Engineer: The target is a type I restriction modification DNA specificity domain-containing protein.

Target sequence: MTLKNYKTAKITEVADILGRPKKGTIYPEGCIGIQVSASKGETIYLDYDQEVDSKYVVVRPRGIIPYYLHLIVQRSMPVFLHRYRQGLNISAHDIRHMDITYHLDNEIQAHIALLMRTMEGKKE

Starting binder: NKMTFKELVELILRLIRYIQKNGFSSLSPKQRRKVRRLFERLLSGGADEEELEELAEEIEEEMAQ

Co-folded model of the target and the binder:
């Protein structure tokens, strides 16, 4: 065990960037929506399969606990917006350039995710 | 006084159980700030282990009341 088992990488190392939602498409639970139109840095986490509003770009976690990635992306949004927002918008392509720093140990990821969900009052 | 991974996990689990039983709003504003600071320090990695130990001890003492 160590709290030193973490890295900084591009979001694409642990996620697929699916782009703007396609009309009528249902995106699976665990995906993350990153607001790119008129963005104030809002992100959403899909707690169930659903359609996604056109103002988001959809990101699908891969090899990382999905809710934990949502928390990491939320942490990264202020710096990301500062660098990449042009006026009120972010290019969907620029999501690939997001730097994230995250724990590599899945157990740590899971406990952090559970703590945050517990603080929010959501029980699974 | 180095905190092991197992000790940190056990602290997090005790904190989770406490909040599940009592609600996060049952904590004082000061306690809530400490728990949020623990979360923020844990989130991405690279946290100062001594600071985590101090926060953990303060939180456990307050929960033991």
């Amino acid at each position: 065990m160590t709290l030193k088992n973490y890295k900084t990488a591009k979001i694409t190392e642990v996620a697929d960037i699916l782009g703007r939602p396609k009309k009528g498409t249902i995106y699976p639970e665990g995906c993350i929506g990153i607001q790119v139109s008129a963005s104030k840095g809002e992100t959403i986490y899909l707690d169930y399969d659903q359609e996604v509003d056109s103002k988001y770009v959809v990101v699908r976690p891969r090899g990382i606990i999905p809710y934990y990635l949502h928390l990491i992306v939320q942490r990264s949004m202020p710096v990301f917006l500062h660098r990449y927002r042009q006026g009120l918008n972010i290019s969907a392509h620029d999501i690939r350039h997001m730097d994230i720093t995250y724990h590599l140990d899945n157990e740590i990821q899971a406990h952090i995710a559970l703590l945050m969900r517990t603080m929010e009052g959501k029980k699974e | 006084n180095k905190m092991t991974f197992k000790e940190l996990v056990e602290l997090i689990l005790r904190l989770i159980r406490y909040i599940q039983k009592n609600g996060f709003s049952s904590l004082s504003p000061k306690q809530r700030r400490k728990v949020r600071r623990l979360f923020e320090r844990l989130l991405s990695g690279g946290a100062d282990e001594e600071e985590l130990e101090e926060l953990a001890e303060e939180i456990e003492e307050e929960m033991a009341q």

Analyst: All structures and binding outcomes here are computed predictions, not laboratory measurements.

Engineer: What happens with Leu13 to Glu and Ile16 to Val, in the binder's first helix?

Analyst: The pair is predicted to strengthen binding and becomes the baseline. Glu13 packs against target His111 as leucine does, but adds a hydrogen bond, plausibly the source of the gain. The smaller Val16 still reaches target Leu114, Leu115 and Thr118.

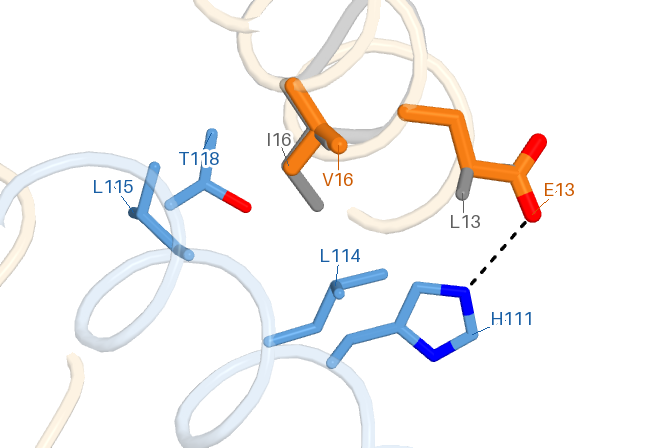
Leu13 to Glu and Ile16 to Val near His111, Leu114, Leu115 and Thr118, with old side chains gray, new ones orange and target residues blue. Here and below, any dashes link polar atoms that lie close in one sampled model; some don't hold up in repeat predictions, and the text doesn't count them.

Engineer: And Gln20 to Leu in that helix, with Leu43 to Phe in the second?

Analyst: A large predicted loss, with no reliable placement of the binder. Gln20 only grazes the target, whereas Leu43 nestles among its Tyr68, Leu71, Ile72 and Arg75, where a rigid ring may not fit.

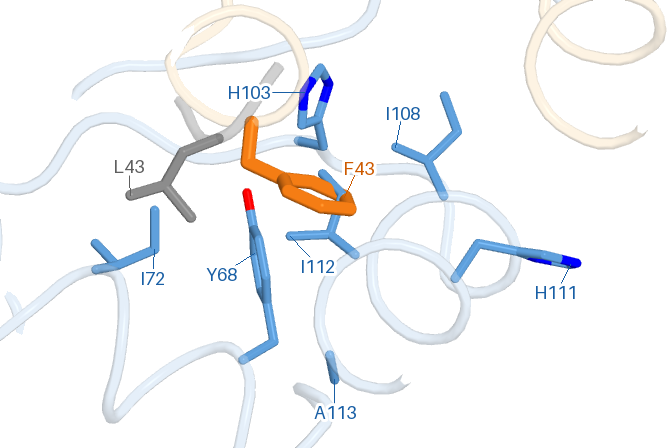
Leu43 to Phe, overlaid on the earlier pose, near target Tyr68, Ile72 and Ile112.

Engineer: What about Leu15 to Met in the first helix and Phe24 to Met in the following loop?

Analyst: They are expected to hurt. Met15 rests more fully on target Leu115, and Met24 still meets target Met119. Contacts don't explain the loss, though flexible methionines may cost more to hold still.

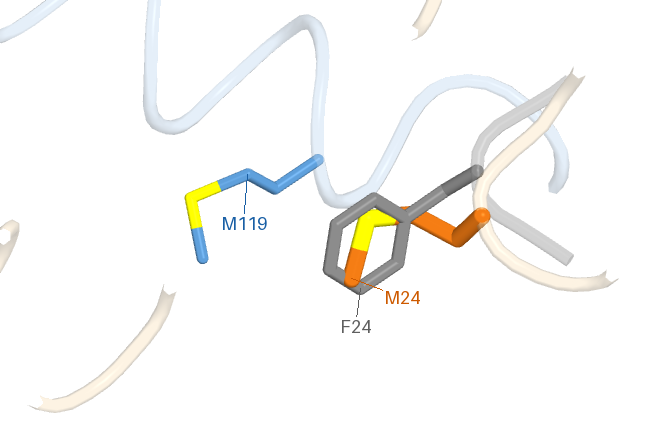
Phe24 to Met beside target Met119.

Engineer: Val9 to Leu in the first helix, with Glu62 to Asp in the third?

Analyst: This is predicted to be beneficial, and both edits join the baseline. The longer Leu9 keeps target His111 and also reaches Glu107. Neither residue at 62 holds a steady target contact, so Leu9 is the likelier contributor.

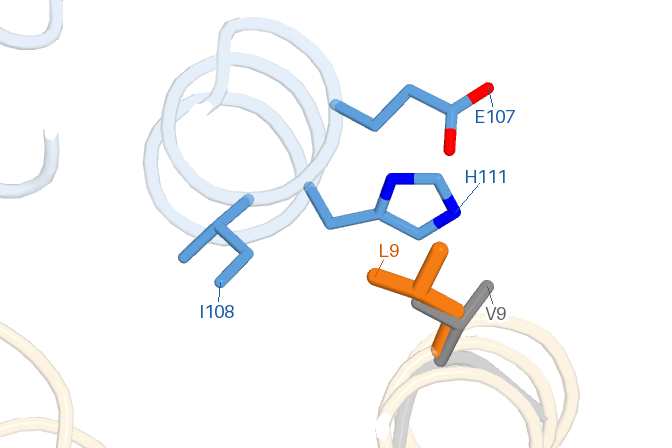
Val9 to Leu beside target Glu107, Ile108 and His111.

Engineer: How about Arg36 to Gln in the second helix and Gly45 to Glu in the loop after it?

Analyst: They are predicted to weaken binding greatly. Gln36 preserves packing on target Met119. Glu45 leans on target Tyr6 and Thr101 but loses glycine's backbone hydrogen bond to His103. Binder Leu43 and Ser44 lose hydrogen bonds too, suggesting that a side chain displaces this loop.

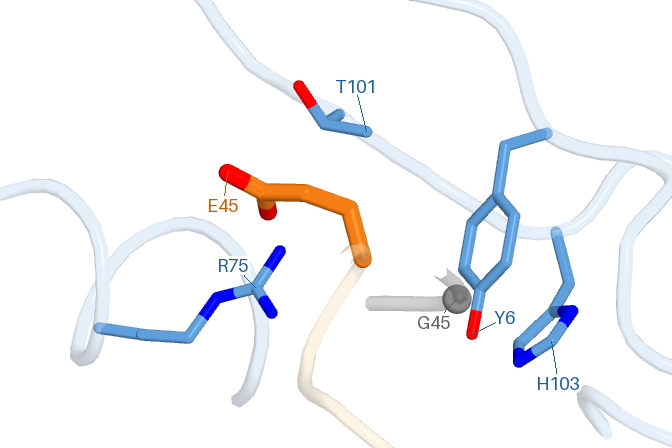
Gly45 to Glu near target Tyr6, Thr101 and His103.

Engineer: Phe39 to Lys and Leu43 to Pro, both in the second helix?

Analyst: That is predicted to be severely deleterious. Position 39 gives up target Leu71 and Ile112, keeping Met116 and adding Met119. Pro43 trades leucine's packing partners for target Ile112 and Met116. A charge on this oily surface and a helix-breaking proline could each be costly.

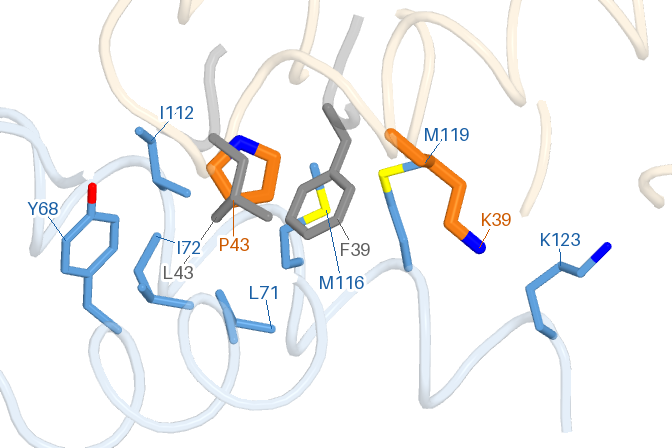
Phe39 to Lys and Leu43 to Pro near target Tyr68, Leu71, Ile112 and Met116.

Engineer: What of Gln20 to Arg, with Gly46 to Asn in the loop after the second helix?

Analyst: A predicted loss. Arg20 merely brushes the target, and Asn46 loses glycine's light touch on target Leu3 and Tyr6. Binder Leu42 switches its backbone hydrogen bond from target His103 to Tyr6, so the loop may be shifting.

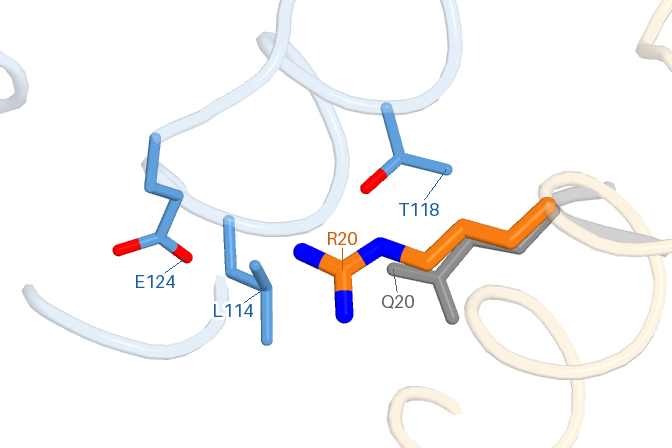
Gln20 to Arg near target Leu114, Thr118 and Glu124.

Engineer: Lys2 to Gly near the binder's N-terminus, with Phe39 to Ala?

Analyst: Together they are predicted to be neutral, and the baseline stays. Ala39 retains only target Met116, while Gly2 removes a positive charge near target Lys4. Reduced repulsion might offset lost packing, or the ring may matter less than its contacts suggest.

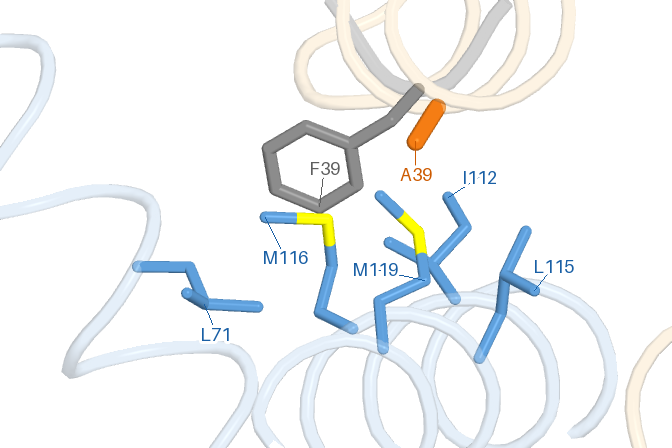
Phe39 to Ala near target Leu71, Ile112 and Met116.

Engineer: Phe39 to Val, with Leu42 to Lys a helical turn along?

Analyst: This is predicted to be highly damaging, and no dependable pose emerges. Baseline Leu42 lies against target Ile112, with its backbone bonded to His103. Since shrinking Phe39 can be tolerated, a charge in that hydrophobic spot at 42 is the stronger suspect.

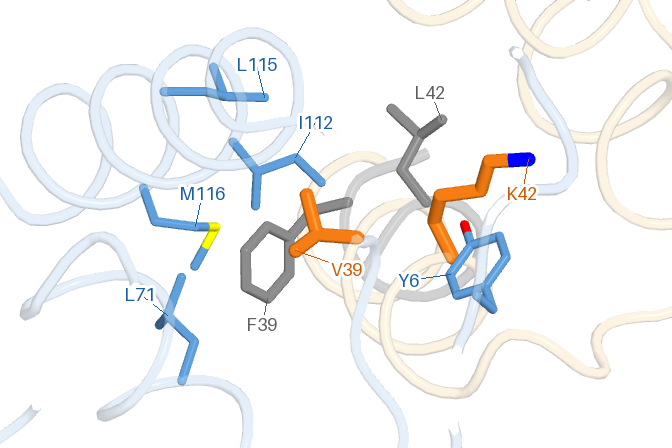
Phe39 to Val and Leu42 to Lys near target Tyr6, Leu71 and Ile112.

Engineer: And Phe39 to Trp with Leu42 to Val?

Analyst: A large predicted loss, again leaving the pose uncertain. Both original residues pack against target Ile112. Tryptophan could crowd that surface, or valine fall short of it, so hydrophobicity alone appears insufficient.

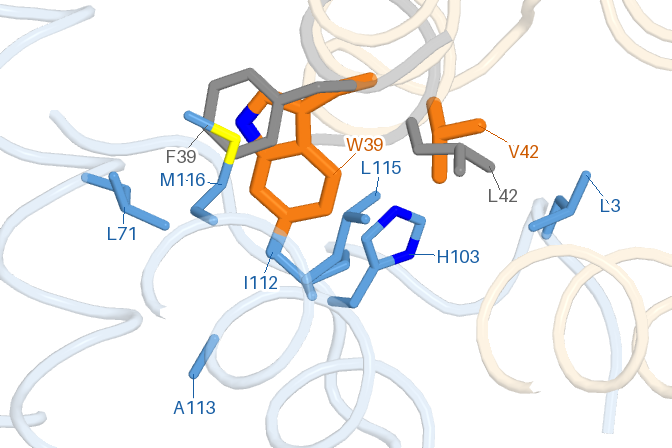
Phe39 to Trp and Leu42 to Val near target Leu71, His103 and Ile112.

Engineer: Gln20 to His with Leu42 to Phe?

Analyst: They are expected to hurt badly. His20, like glutamine, skims target Thr118. Phe42 extends its packing beyond target Ile112 to Leu3, His103 and Ile108, but binder Ser44 loses its hydrogen bond to target Thr101. Broader contact need not mean better fit.

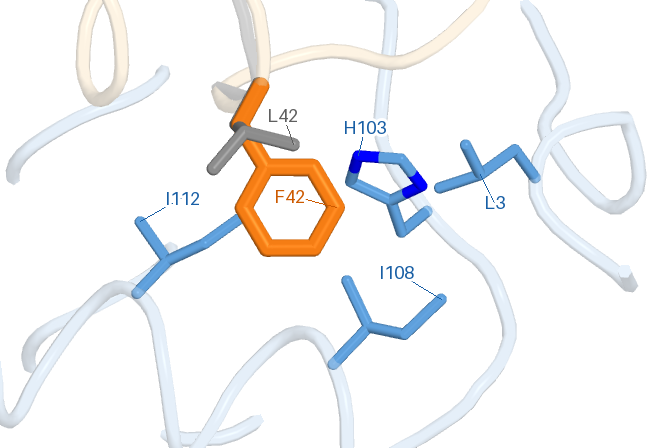
Leu42 to Phe among target Leu3, His103, Ile108 and Ile112.

Engineer: What about Phe24 to His and Gly46 to Tyr, both in loops?

Analyst: The variant is predicted to weaken binding sharply. The more polar His24 leaves target Met119 for Gly121, and Tyr46 only grazes target Tyr6. Binder Leu43 and Ser44 lose their hydrogen bonds to target Tyr68 and Thr101, which new contacts elsewhere apparently cannot offset.

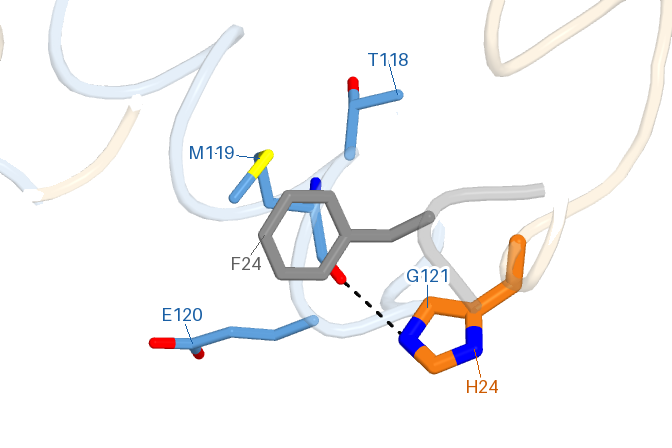
Phe24 to His, with the old binder overlaid on the new pose, near target Met119 and Gly121.

Engineer: Leu8 to Tyr and Leu9 to Met, in the first helix?

Analyst: A heavy predicted loss. Tyr8 keeps target Leu3, and Met9 adds Ile108 to Glu107 and His111. Binder Ser44's bond to target Thr101 disappears, but the contacts hardly explain so large a drop.

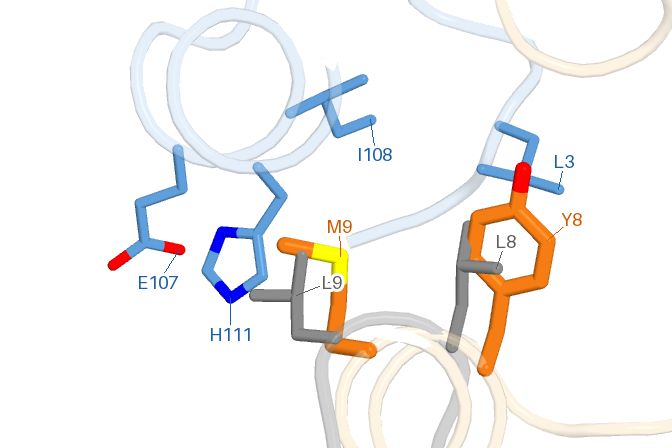
Leu8 to Tyr and Leu9 to Met near target Leu3, Glu107, Ile108 and His111.

Engineer: Val16 to Asn with Phe24 to Val?

Analyst: These are predicted to be strongly deleterious. Asn16 hydrogen-bonds to target Thr118 and keeps Leu114, but abandons Leu115. A polar amide probably suits those leucines poorly. Val24 still touches target Met119, though with less surface to offer.

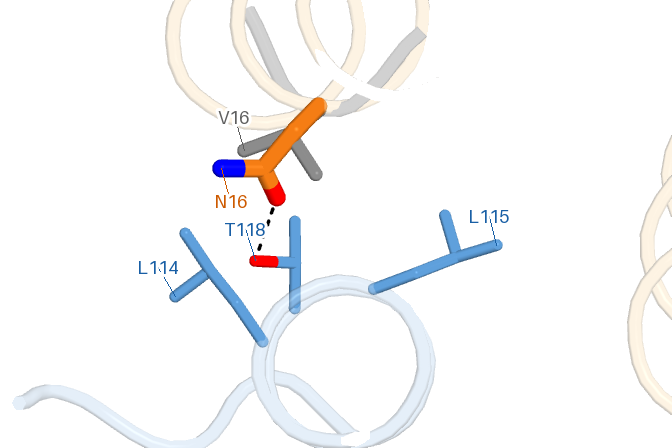
Val16 to Asn beside target Leu114, Leu115 and Thr118.

Engineer: Glu13 to Lys with Phe24 to Tyr?

Analyst: They are expected to hurt. Lys13 packs on target His111 without glutamate's hydrogen bond, consistent with that bond being useful. Tyr24 stays on target Met119, but its hydroxyl could also play a part.

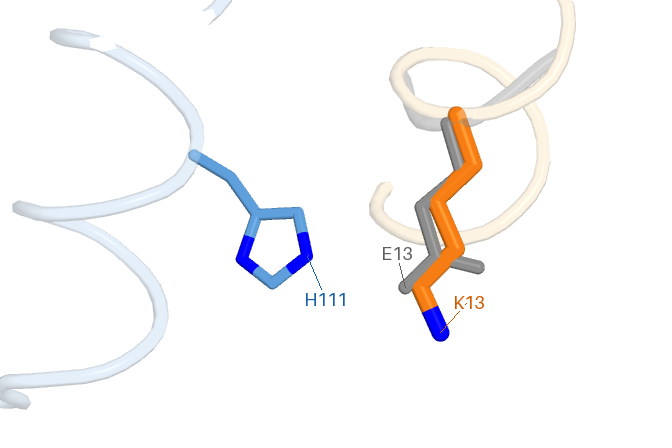
Glu13 to Lys beside target His111.

Engineer: Ala47 to Pro in the loop before the third helix, and Leu52 to Val within that helix?

Analyst: A predicted gain, and both edits are kept. Unlike alanine, Pro47 packs on target Leu3, and it may stiffen the loop. Val52 settles against target Met1 and Leu3, where leucine barely reaches Leu3. Binder Glu49 gains a hydrogen bond to that leucine's backbone. Ser44's bond to target Thr101 is lost here too, so it seems dispensable.

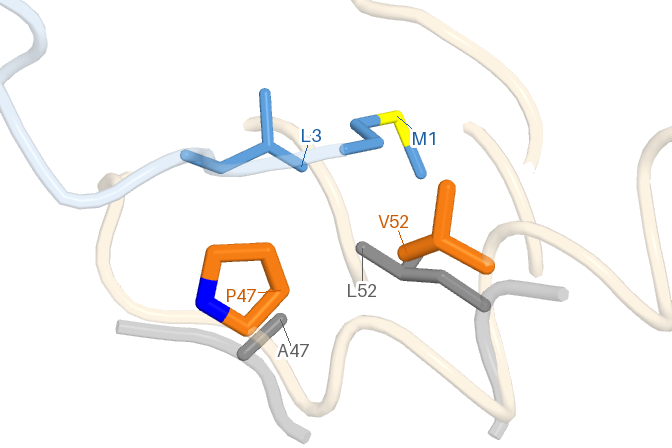
Ala47 to Pro and Leu52 to Val beside target Met1 and Leu3.

Engineer: Which design is best overall?

Analyst: That latest variant, which carries Glu13, Val16, Leu9, Asp62, Pro47 and Val52. It has a confidently modelled interface and is predicted to bind far better than the start.

Final binder: NKMTFKELLELIERLVRYIQKNGFSSLSPKQRRKVRRLFERLLSGGPDEEEVEELAEEIEEDMAQ

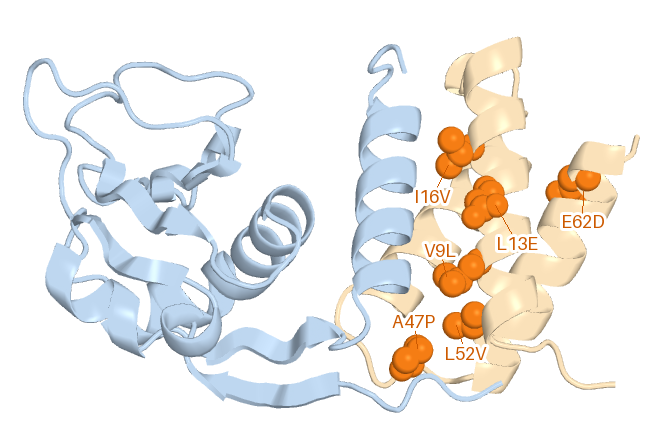
The final complex, with the target pale blue, the binder pale orange and side chains that differ from the start as orange spheres.

Engineer: What does this target want from a binder?

Analyst: Every variant pairs edits, so individual preferences are inferences. The predictions favor aliphatic side chains along the target helix spanning Glu107 to Thr118, with binder Leu9 and Val16 packing there and Glu13 hydrogen-bonding to target His111. They favor binder Phe24 against target Met119, and compact, nonpolar Pro47 and Val52 against the target's N-terminus.

In the second helix, they favor leucine at 42, against target Ile112, and at 43, among target Tyr68, Leu71, Ile72 and Arg75. That arginine also forms a salt bridge with binder Glu40. Binder Phe39 covers nearby hydrophobic surface, though alanine is tolerated alongside Gly2.

The predictions disfavor rings or charge in place of those leucines, a polar residue at 16, and replacing binder Gly45 or Gly46, whose loop lies by target His103. Replacing Gln20 shows no predicted benefit, and extra contacts alone do not assure a gain.